Side-chain chemistry of a minibinder against a TetR family regulator

A surface that mixes charged and oily side chains poses a problem for a binder, which must cover the nonpolar patches without stranding charges away from water or from a partner. This site, on a putative TetR family transcriptional regulator from Actinomycetes, spreads such a mixture across helices, loops and the amino-terminal end of the chain.

Target sequence: MPRNARTPRDRWVDEALSALAEGGPDAVRIEALARRLGVTKGGFYGYFDDRGALLDAALDRWERDSVDDVLAAIERTGGDLREQAVLAGQLTFADDLLPVDLAVREWARRDDEVARRLRHVDERRMGLLRTALADDSRSEDELEAWCLIAFCVAIGNGLLRAEHPRHTRDEVMATVRRLVVGEG

Starting design, a helical minibinder of 94 residues: SLTMRQVRRLARDQVDDENADVATFAVHILGQILAGIKEPTLDQLEAAVDEGEAASRAERDSLSEADGARKQAYADLVELFALIREKVRELKAA

This is the structural model for those sequences.
């Protein structure tokens, strides 16, 4: 399997994504990232014209990680529609990706370009869910409602702070997935 | 120990852009094995890599030539897990 050495540019994007996940766009600060990388601020300007260019590159990587690579992984590994639905949910909202996604969603409330990107990503995700949750027993209206439910629960489970009195979060989410997929 | 974001980065460093999906799949497998462990130790991660490689090898070997693309996908995973193991061992030795 071929591999590339990580470029210095990719290191900046990786650190920007980490900062974005931790504290939103305001946490993406060139001087702070330079210190974390062990390099000078001058090295930044060798790869990016400004902070906005770095943020754009981080958003591009977020979309690739969250949508493009997920779709490719599902296509490469195949399986039946049920297996694809489970995989899609697991890959899209993995613990390492969801914090970036939540940060982008909050950022979109104050930035029209970010809102446009998020809408495009969410439309692609809903398309994937429609394909994955398609079932001969569901009307078009029911399918769309189940896609909305599945999508919103995945996001909301990352935000809900209440604890379940008799179940772990994993136990409840496993039941949710069974309800959404329609029996497993 | 590593966060799962750091595990994703480690896996992604082992492939070119055309094989980013193999790294995505590998991280998914590791996440399933490590279920509920948000910051695996290097020993836990190495054990998960060993388990993921063994499972991927079993899947590869169970598939016929009629499933060539899927068989190749699991062969790629086996190779990637070996590369990840090397990197984990380097980190343990540091």
């Amino acid at each position: 399997m071929p591999r590339n050495a990580r470029t210095p540019r990719d290191r900046w994007v990786d650190e920007a994504l980490s900062a974005l996940a931790e504290g939103g766009p305001d946490a993406v600060r060139i001087e702070a990232l330079a210190r974390r990388l062990g390099v000078t601020k001058g090295g930044f300007y060798g790869y990016f014209d400004d902070r906005g260019a770095l943020l754009d590159a981080a958003l591009d990587r977020w979309e690739r990680d969250s949508v493009d690579d997920v779709l490719a992984a599902i296509e490469r590994t195949g399986g039946d529609l049920r297996e694809q639905a489970v995989l899609a949910g697991q890959l899209t909202f993995a613990d390492d990706l969801l914090p970036v996604d939540l940060a982008v969603r909050e950022w979109a409330r104050r930035d029209d370009e970010v809102a446009r990107r998020l809408r495009h990503v969410d439309e692609r995700r809903m398309g994937l869910l429609r394909t994955a949750l398609a079932d001969d027993s569901r009307s078009e209206d029911e399918l769309e409602a189940w896609c909305l439910i599945a999508f919103c629960v995945a996001i909301g489970n990352g935000l809900l702070r209440a604890e379940h009195p008799r179940h772990t979060r994993d136990e409840v989410m496993a039941t949710v997935r069974r309800l959404v997929v329609g029996e497993g | 120990s590593l966060t799962m974001r750091q595990v994703r980065r480690l896996a992604r460093d082992q492939v070119d852009d055309e094989n980013a999906d193999v790294a995505t799949f590998a991280v998914h497998i590791l996440g399933q094995i490590l279920a509920g462990i948000k910051e695996p130790t290097l020993d836990q991660l190495e054990a998960a890599v060993d388990e993921g490689e063994a499972a991927s090898r079993a899947e590869r070997d169970s598939l016929s030539e009629a499933d060539g693309a899927r068989k190749q996908a699991y062969a790629d995973l086996v190779e990637l897990f070996a590369l990840i193991r090397e990197k984990v061992r380097e980190l343990k030795a540091a």

Every structure and every change in binding described here comes from computation, not from measurement. Each trial mutates the best design so far, called the reference, and is compared with it. Mutations always refer to the binder.

What do R5D and D13Y do in helix 1? Predicted binding is reduced. In the reference, binder Arg5 grazes a target patch that includes Leu17 and Asp96, while binder Asp13 forms a salt bridge with target Arg6. The variant has no reliable pose. An acid near Asp96 and the removal of a charge pair are both plausible costs, but they cannot be separated.

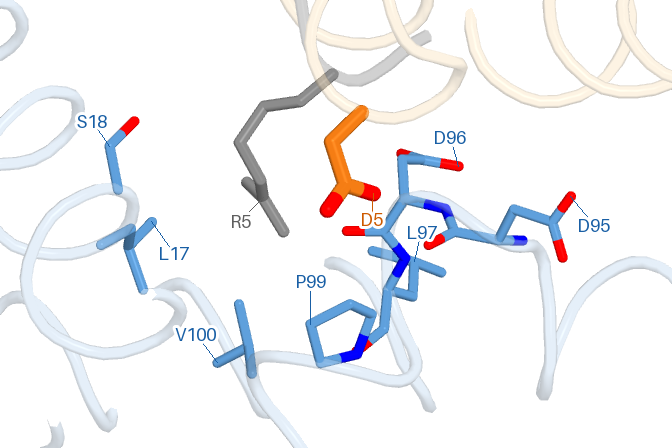
R5D is placed on the reference pose near target Leu17, Ser18 and Asp96, with the old side chain gray, the new one orange and target residues blue. Throughout, dashed lines are the polar contacts of just the one model drawn; only those that persist from model to model count as bonds in the text.

How do D21A and T24V fare in helix 2? Computed binding goes down. Binder Asp21 normally rests against target Ala72 and Ala73 and pairs with Arg76, while binder Thr24 just reaches target Asp69, Ala73 and Leu91. Both mutations remove polar groups, but the variant's placement is too uncertain to show which matters.

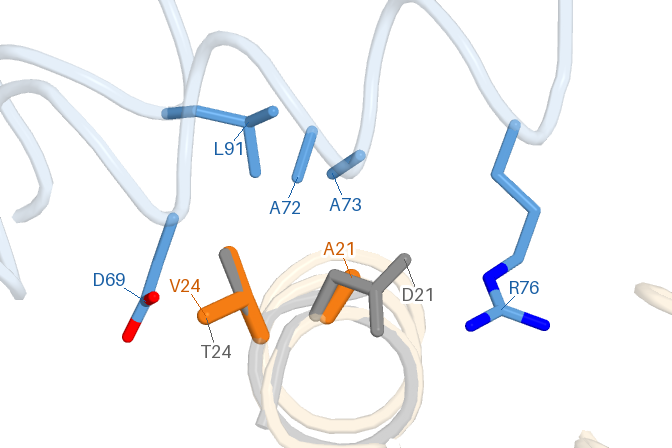
D21A and T24V are overlaid on the reference pose beside target Asp69, Ala73, Arg76 and Leu91.

What follows from Q14F with F25V? The result is a poorer predicted binder, with no dependable model of the complex. In the reference, Gln14 of binder helix 1 hydrogen-bonds to target Arg3, and Phe25 of helix 2 lies against target Thr77. Phenylalanine lacks glutamine's hydrogen-bonding amide, and valine may be too short to reach the threonine.

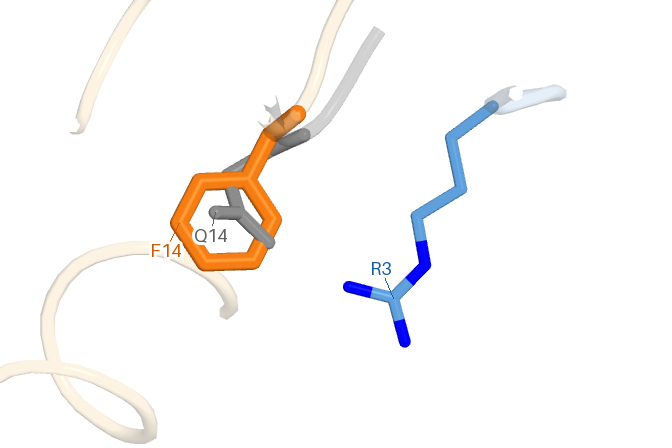
Q14F is shown on the reference pose with target Arg3.

What happens when R12E and A73E add acids to helices 1 and 4? The pair is predicted to be harmful. Binder Arg12 starts near the like charge of target Arg61, and binder Ala73 touches target Arg76, so glutamate looks complementary in both places. Yet the variant cannot be docked with confidence, and the old contacts do not explain the loss.

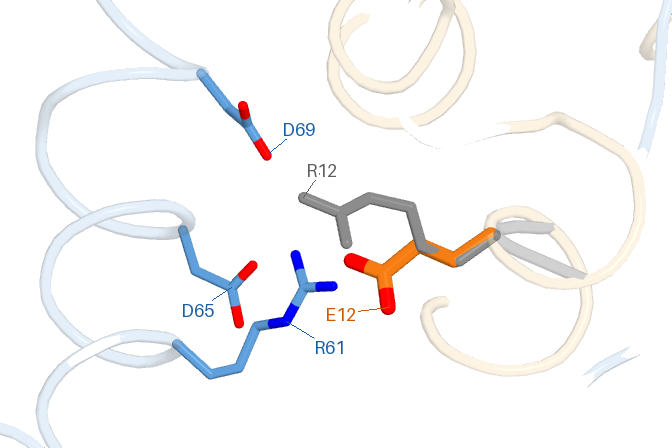
R12E is laid onto the reference pose near target Arg61, Asp65 and Asp69.

What does T24L do alone? It lowers predicted binding. Binder Thr24 only brushes target Asp69, Ala73 and Leu91, and no trustworthy pose emerges for leucine. Since valine also appears here in a poorer variant, the position may prefer a small polar side chain. A light contact need not mean there is room to fill.

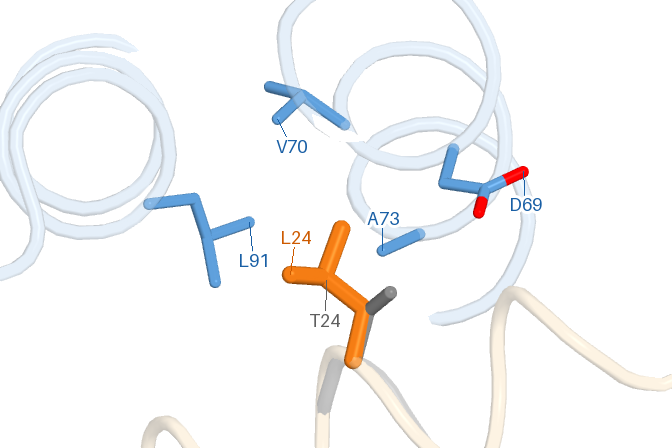
T24L is set on the reference pose among target Asp69, Val70, Ala73 and Leu91.

How does helix 1 respond to R9I? Predicted binding is improved, and this variant becomes the reference. Binder Arg9 lies against target Asp14 and forms a salt bridge with Glu15, whereas Ile9 only skims Asp14. Elsewhere, binder Arg5 gains contact with target Leu17 and a hydrogen bond to the Asp14 backbone, and binder Met4 meets target Asp96, although binder Asp16 lets go of target Pro2. The benefit may come from how the helix settles more than from isoleucine's own contact.

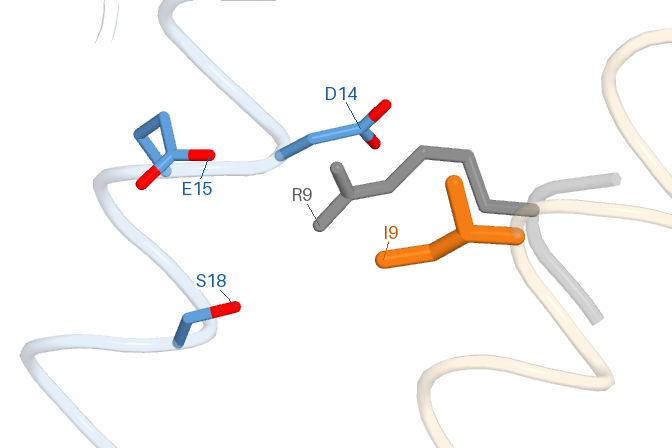
R9I is shown beside target Asp14, Glu15 and Ser18.

What is the effect of Q14S with L80E? Computed binding falls, and the binding mode becomes uncertain. Binder Gln14 now sits at the fringe of target Pro2, Arg3 and Asn4, while Leu80 of binder helix 4 covers target Met1. A carboxylate is probably a poor partner for methionine, though the serine may also contribute.

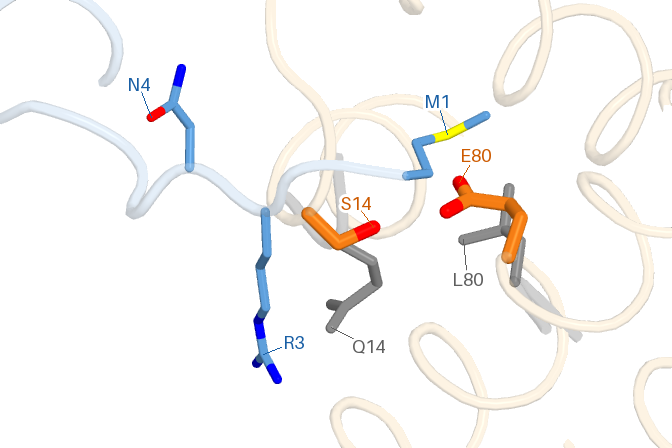
Q14S and L80E appear with target Met1, Arg3 and Asn4.

Where do N19F and V27N lead? Predicted binding is greatly reduced. In the reference, the binder's loop residue Asn19 touches target Met1, and Val27 of helix 2 touches target Asp96. No convincing pose is found for the variant. Asparagine is a poor helix former and could disturb packing at position 27, but neither mutation is tested alone.

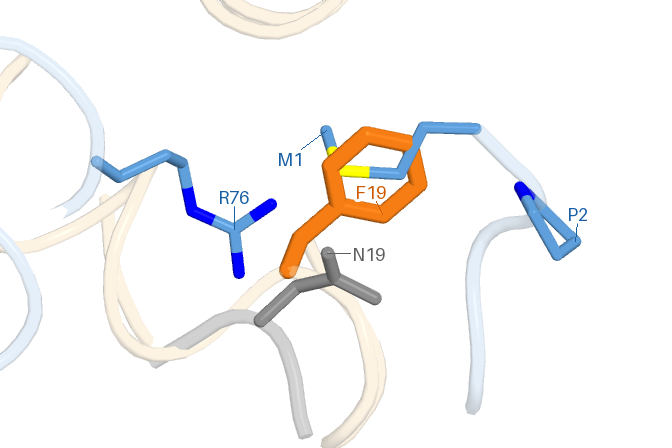
N19F is overlaid on the reference pose near target Met1, Pro2 and Arg76.

And Q14E by itself? It makes a poorer predicted binder. Binder Gln14 lies loosely against target Arg3, so an acid might be expected to form a salt bridge, but the model offers no reliable arrangement. The contacts leave this unexplained. With phenylalanine and serine also in poorer variants, a neutral amide may suit this helix end.

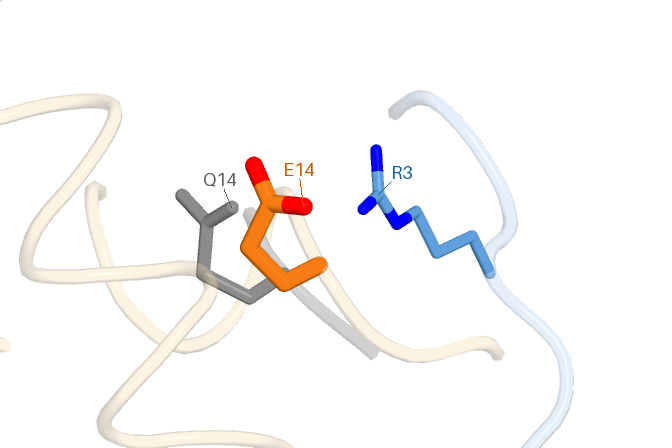
Q14E is drawn next to target Arg3.

What comes of R5K? Computed binding drops sharply, leaving no credible pose. In the reference, binder Arg5 lies across target Leu17 and Ser18 and hydrogen-bonds to Ser18 and the Asp14 backbone. Lysine keeps the positive charge, so this single mutation suggests that arginine's reach and its flat guanidinium group, with several hydrogen-bond donors, matter beyond charge alone.

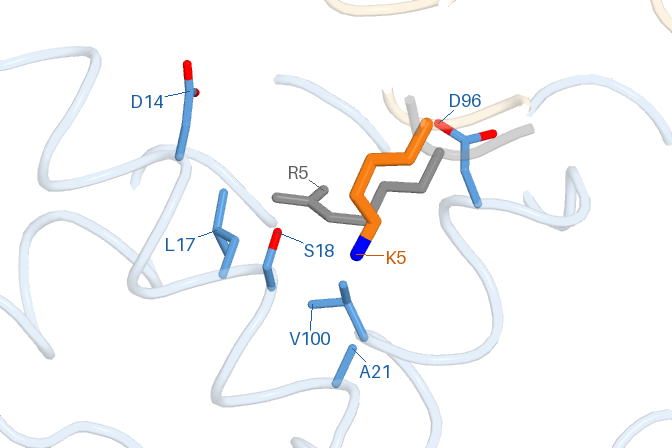
R5K is shown among target Asp14, Leu17, Ser18 and Asp96.

How do M4D and V22Y compare with the reference? They are predicted to be very harmful. Met4 of binder helix 1 rests on target Asp95 and Asp96, and Val22 of helix 2 fits against target Met1 and Arg76. The new contacts cannot be assigned, but aspartate could repel the two acids, and tyrosine could crowd a space suited to valine.

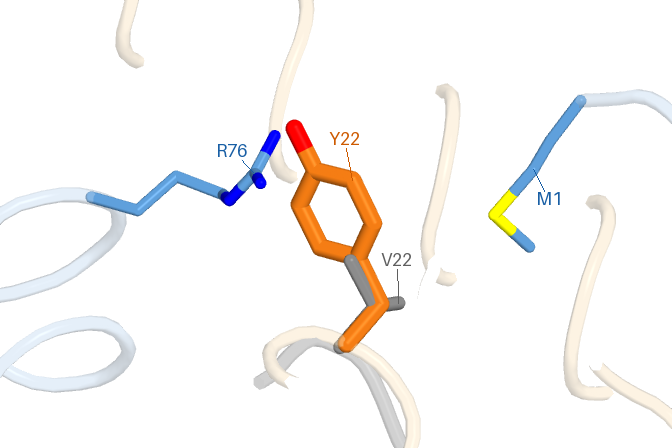
V22Y is placed on the reference pose beside target Met1 and Arg76.

What do D21G and A73T bring? The modelled interface improves greatly, and both mutations join the reference. Binder Gly21 gives up the aspartate's salt bridge with target Arg76 and makes only glancing contacts. Binder Thr73 keeps alanine's packing against Arg76 and adds hydrogen bonds to that residue, including its backbone. Binder Arg12 now pairs with target Asp69 while touching the like-charged Arg64. In exchange, binder Arg5 loses its hydrogen bonds to target Asp14 and Ser18, and binder Met4 leaves target Asp96. Glycine may let the helices settle closer while threonine takes over Arg76, but the credit belongs to the pair.

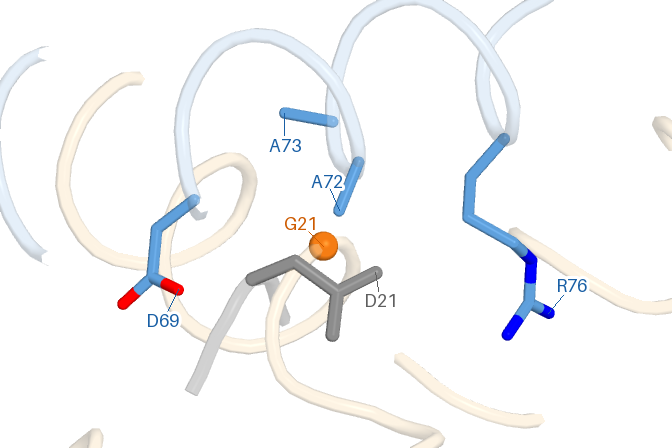
D21G is shown facing target Asp69, Ala72, Ala73 and Arg76.

What changes with R5E and H28S? The modelled interface deteriorates badly. In this reference, binder Arg5 forms a salt bridge with target Asp65. Glu5 still touches target Leu17 and reaches Val100, but sets a negative charge beside that aspartate. In binder helix 2, His28 covers target Leu87, Gln90 and Leu91, whereas Ser28 hardly reaches the latter two. Repulsion and lost packing probably outweigh gains such as a salt bridge from binder Arg8 to target Asp65.

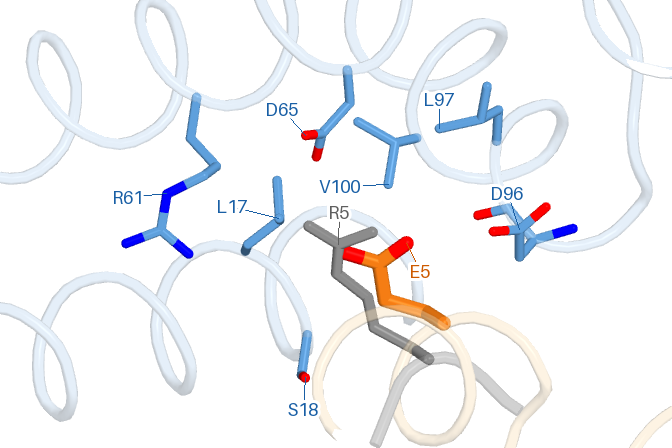
R5E appears with target Leu17, Arg61, Asp65 and Val100.

How does the binder take V15S and A20S? Predicted binding is much reduced. The binder's loop residue Val15 lies against target Met1, and Ser15 trades this for a backbone hydrogen bond with target Asn4. In binder helix 2, Ser20 turns a faint contact with target Asp69 into a hydrogen bond, while binder Arg12 switches its salt bridge from Asp69 to target Asp14. The new hydrogen bonds may not repay the lost nonpolar contact, since polar groups already bond well with water.

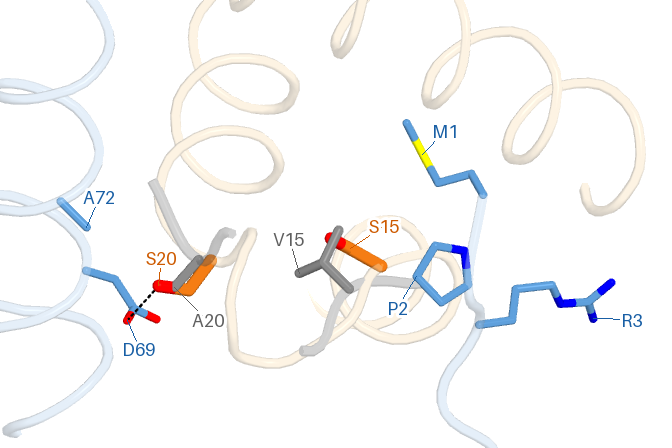
V15S and A20S are drawn with target Met1, Pro2, Arg3, Asp69 and Ala72.

What about G21I with L80M? This is a far poorer predicted binder, with no well-defined pose. Binder Gly21 lightly touches the target helix from Asp69 to Arg76, and binder Leu80 now only grazes target Met1. A branched isoleucine could hold the helices apart, consistent with alanine here also appearing in a poorer variant, though the methionine's share is unknown.

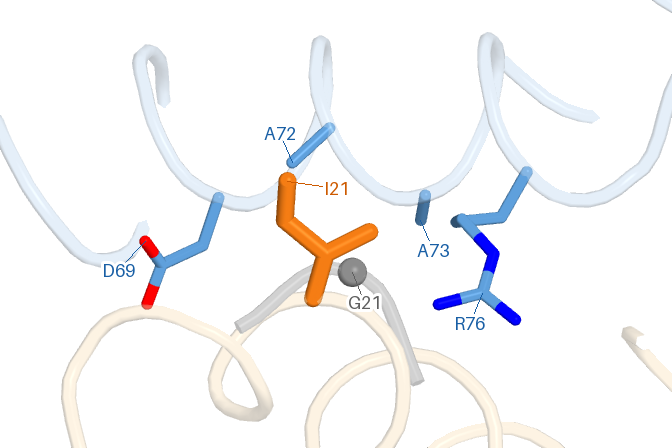
G21I is laid onto the reference pose opposite target Asp69, Ala72, Ala73 and Arg76.

What results from N19Y and F25L? Computed binding goes up, and both are kept. Binder Tyr19 gives up asparagine's hydrogen bond to target Arg76 but covers Pro2 as well as Met1. Binder Leu25 retains the contact with target Thr77 and adds target Ala73, and binder Leu80 closes onto Met1 again. Broader packing plausibly explains the gain, although neither mutation is isolated. Since a ring is accepted at position 19, the earlier loss with N19F may owe more to V27N, or to that variant's different background.

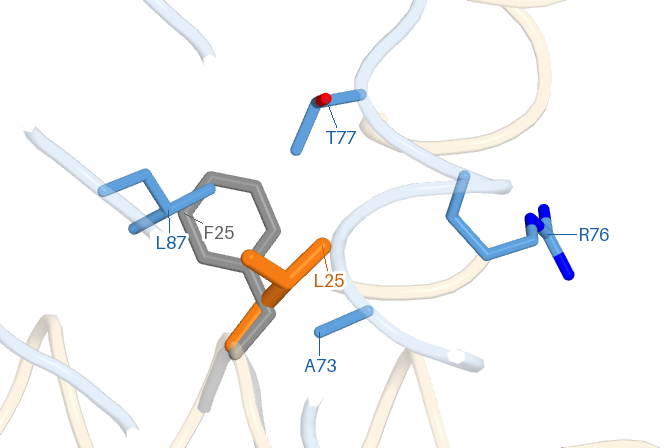
F25L is shown near target Ala73, Arg76, Thr77 and Leu87.

The best design overall carries R9I, N19Y, D21G, F25L and A73T. It is a far better predicted binder than the start, and its interface is modelled with confidence.

Its sequence: SLTMRQVRILARDQVDDEYAGVATLAVHILGQILAGIKEPTLDQLEAAVDEGEAASRAERDSLSEADGARKQTYADLVELFALIREKVRELKAA

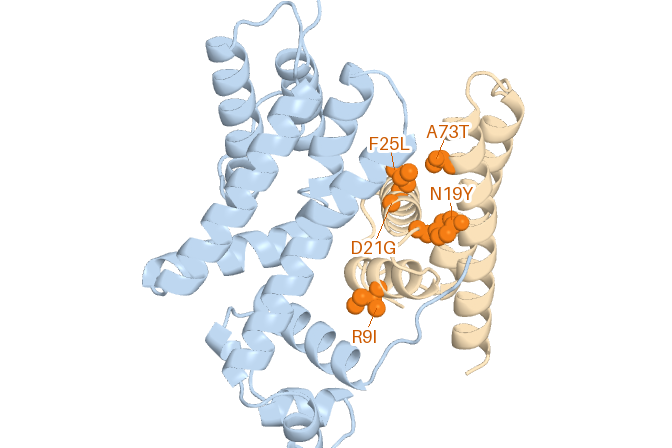
The whole final complex shows the target in pale blue and the binder in pale orange, with side chains that differ from the start as orange spheres.

Along binder helix 1, the predictions favor arginine at position 5, against target Leu17 and Ser18, and isoleucine over arginine at position 9. The binder's Arg8 and Arg12 supply salt bridges to target Asp96 and Asp69, and glutamine remains the preferred residue at position 14. Around target Met1, the models favor a largely nonpolar cover from binder Val15, Tyr19 and Leu80.

Across the target's helices, predicted binding is best with glycine at binder position 21, threonine at 24, leucine at 25 and histidine at 28, the last spanning target Leu87, Gln90 and Leu91. Target Arg76 takes polar partners in the binder's Thr73 and Asp76. The clearest things to avoid, because each is tested alone, are lysine at binder position 5, glutamate at 14 and leucine at 24. Paired mutations argue more tentatively against acids at 4, 5, 12, 73 and 80, bulk at 21 and 22, and serine in place of the packing side chains at 15 and 28.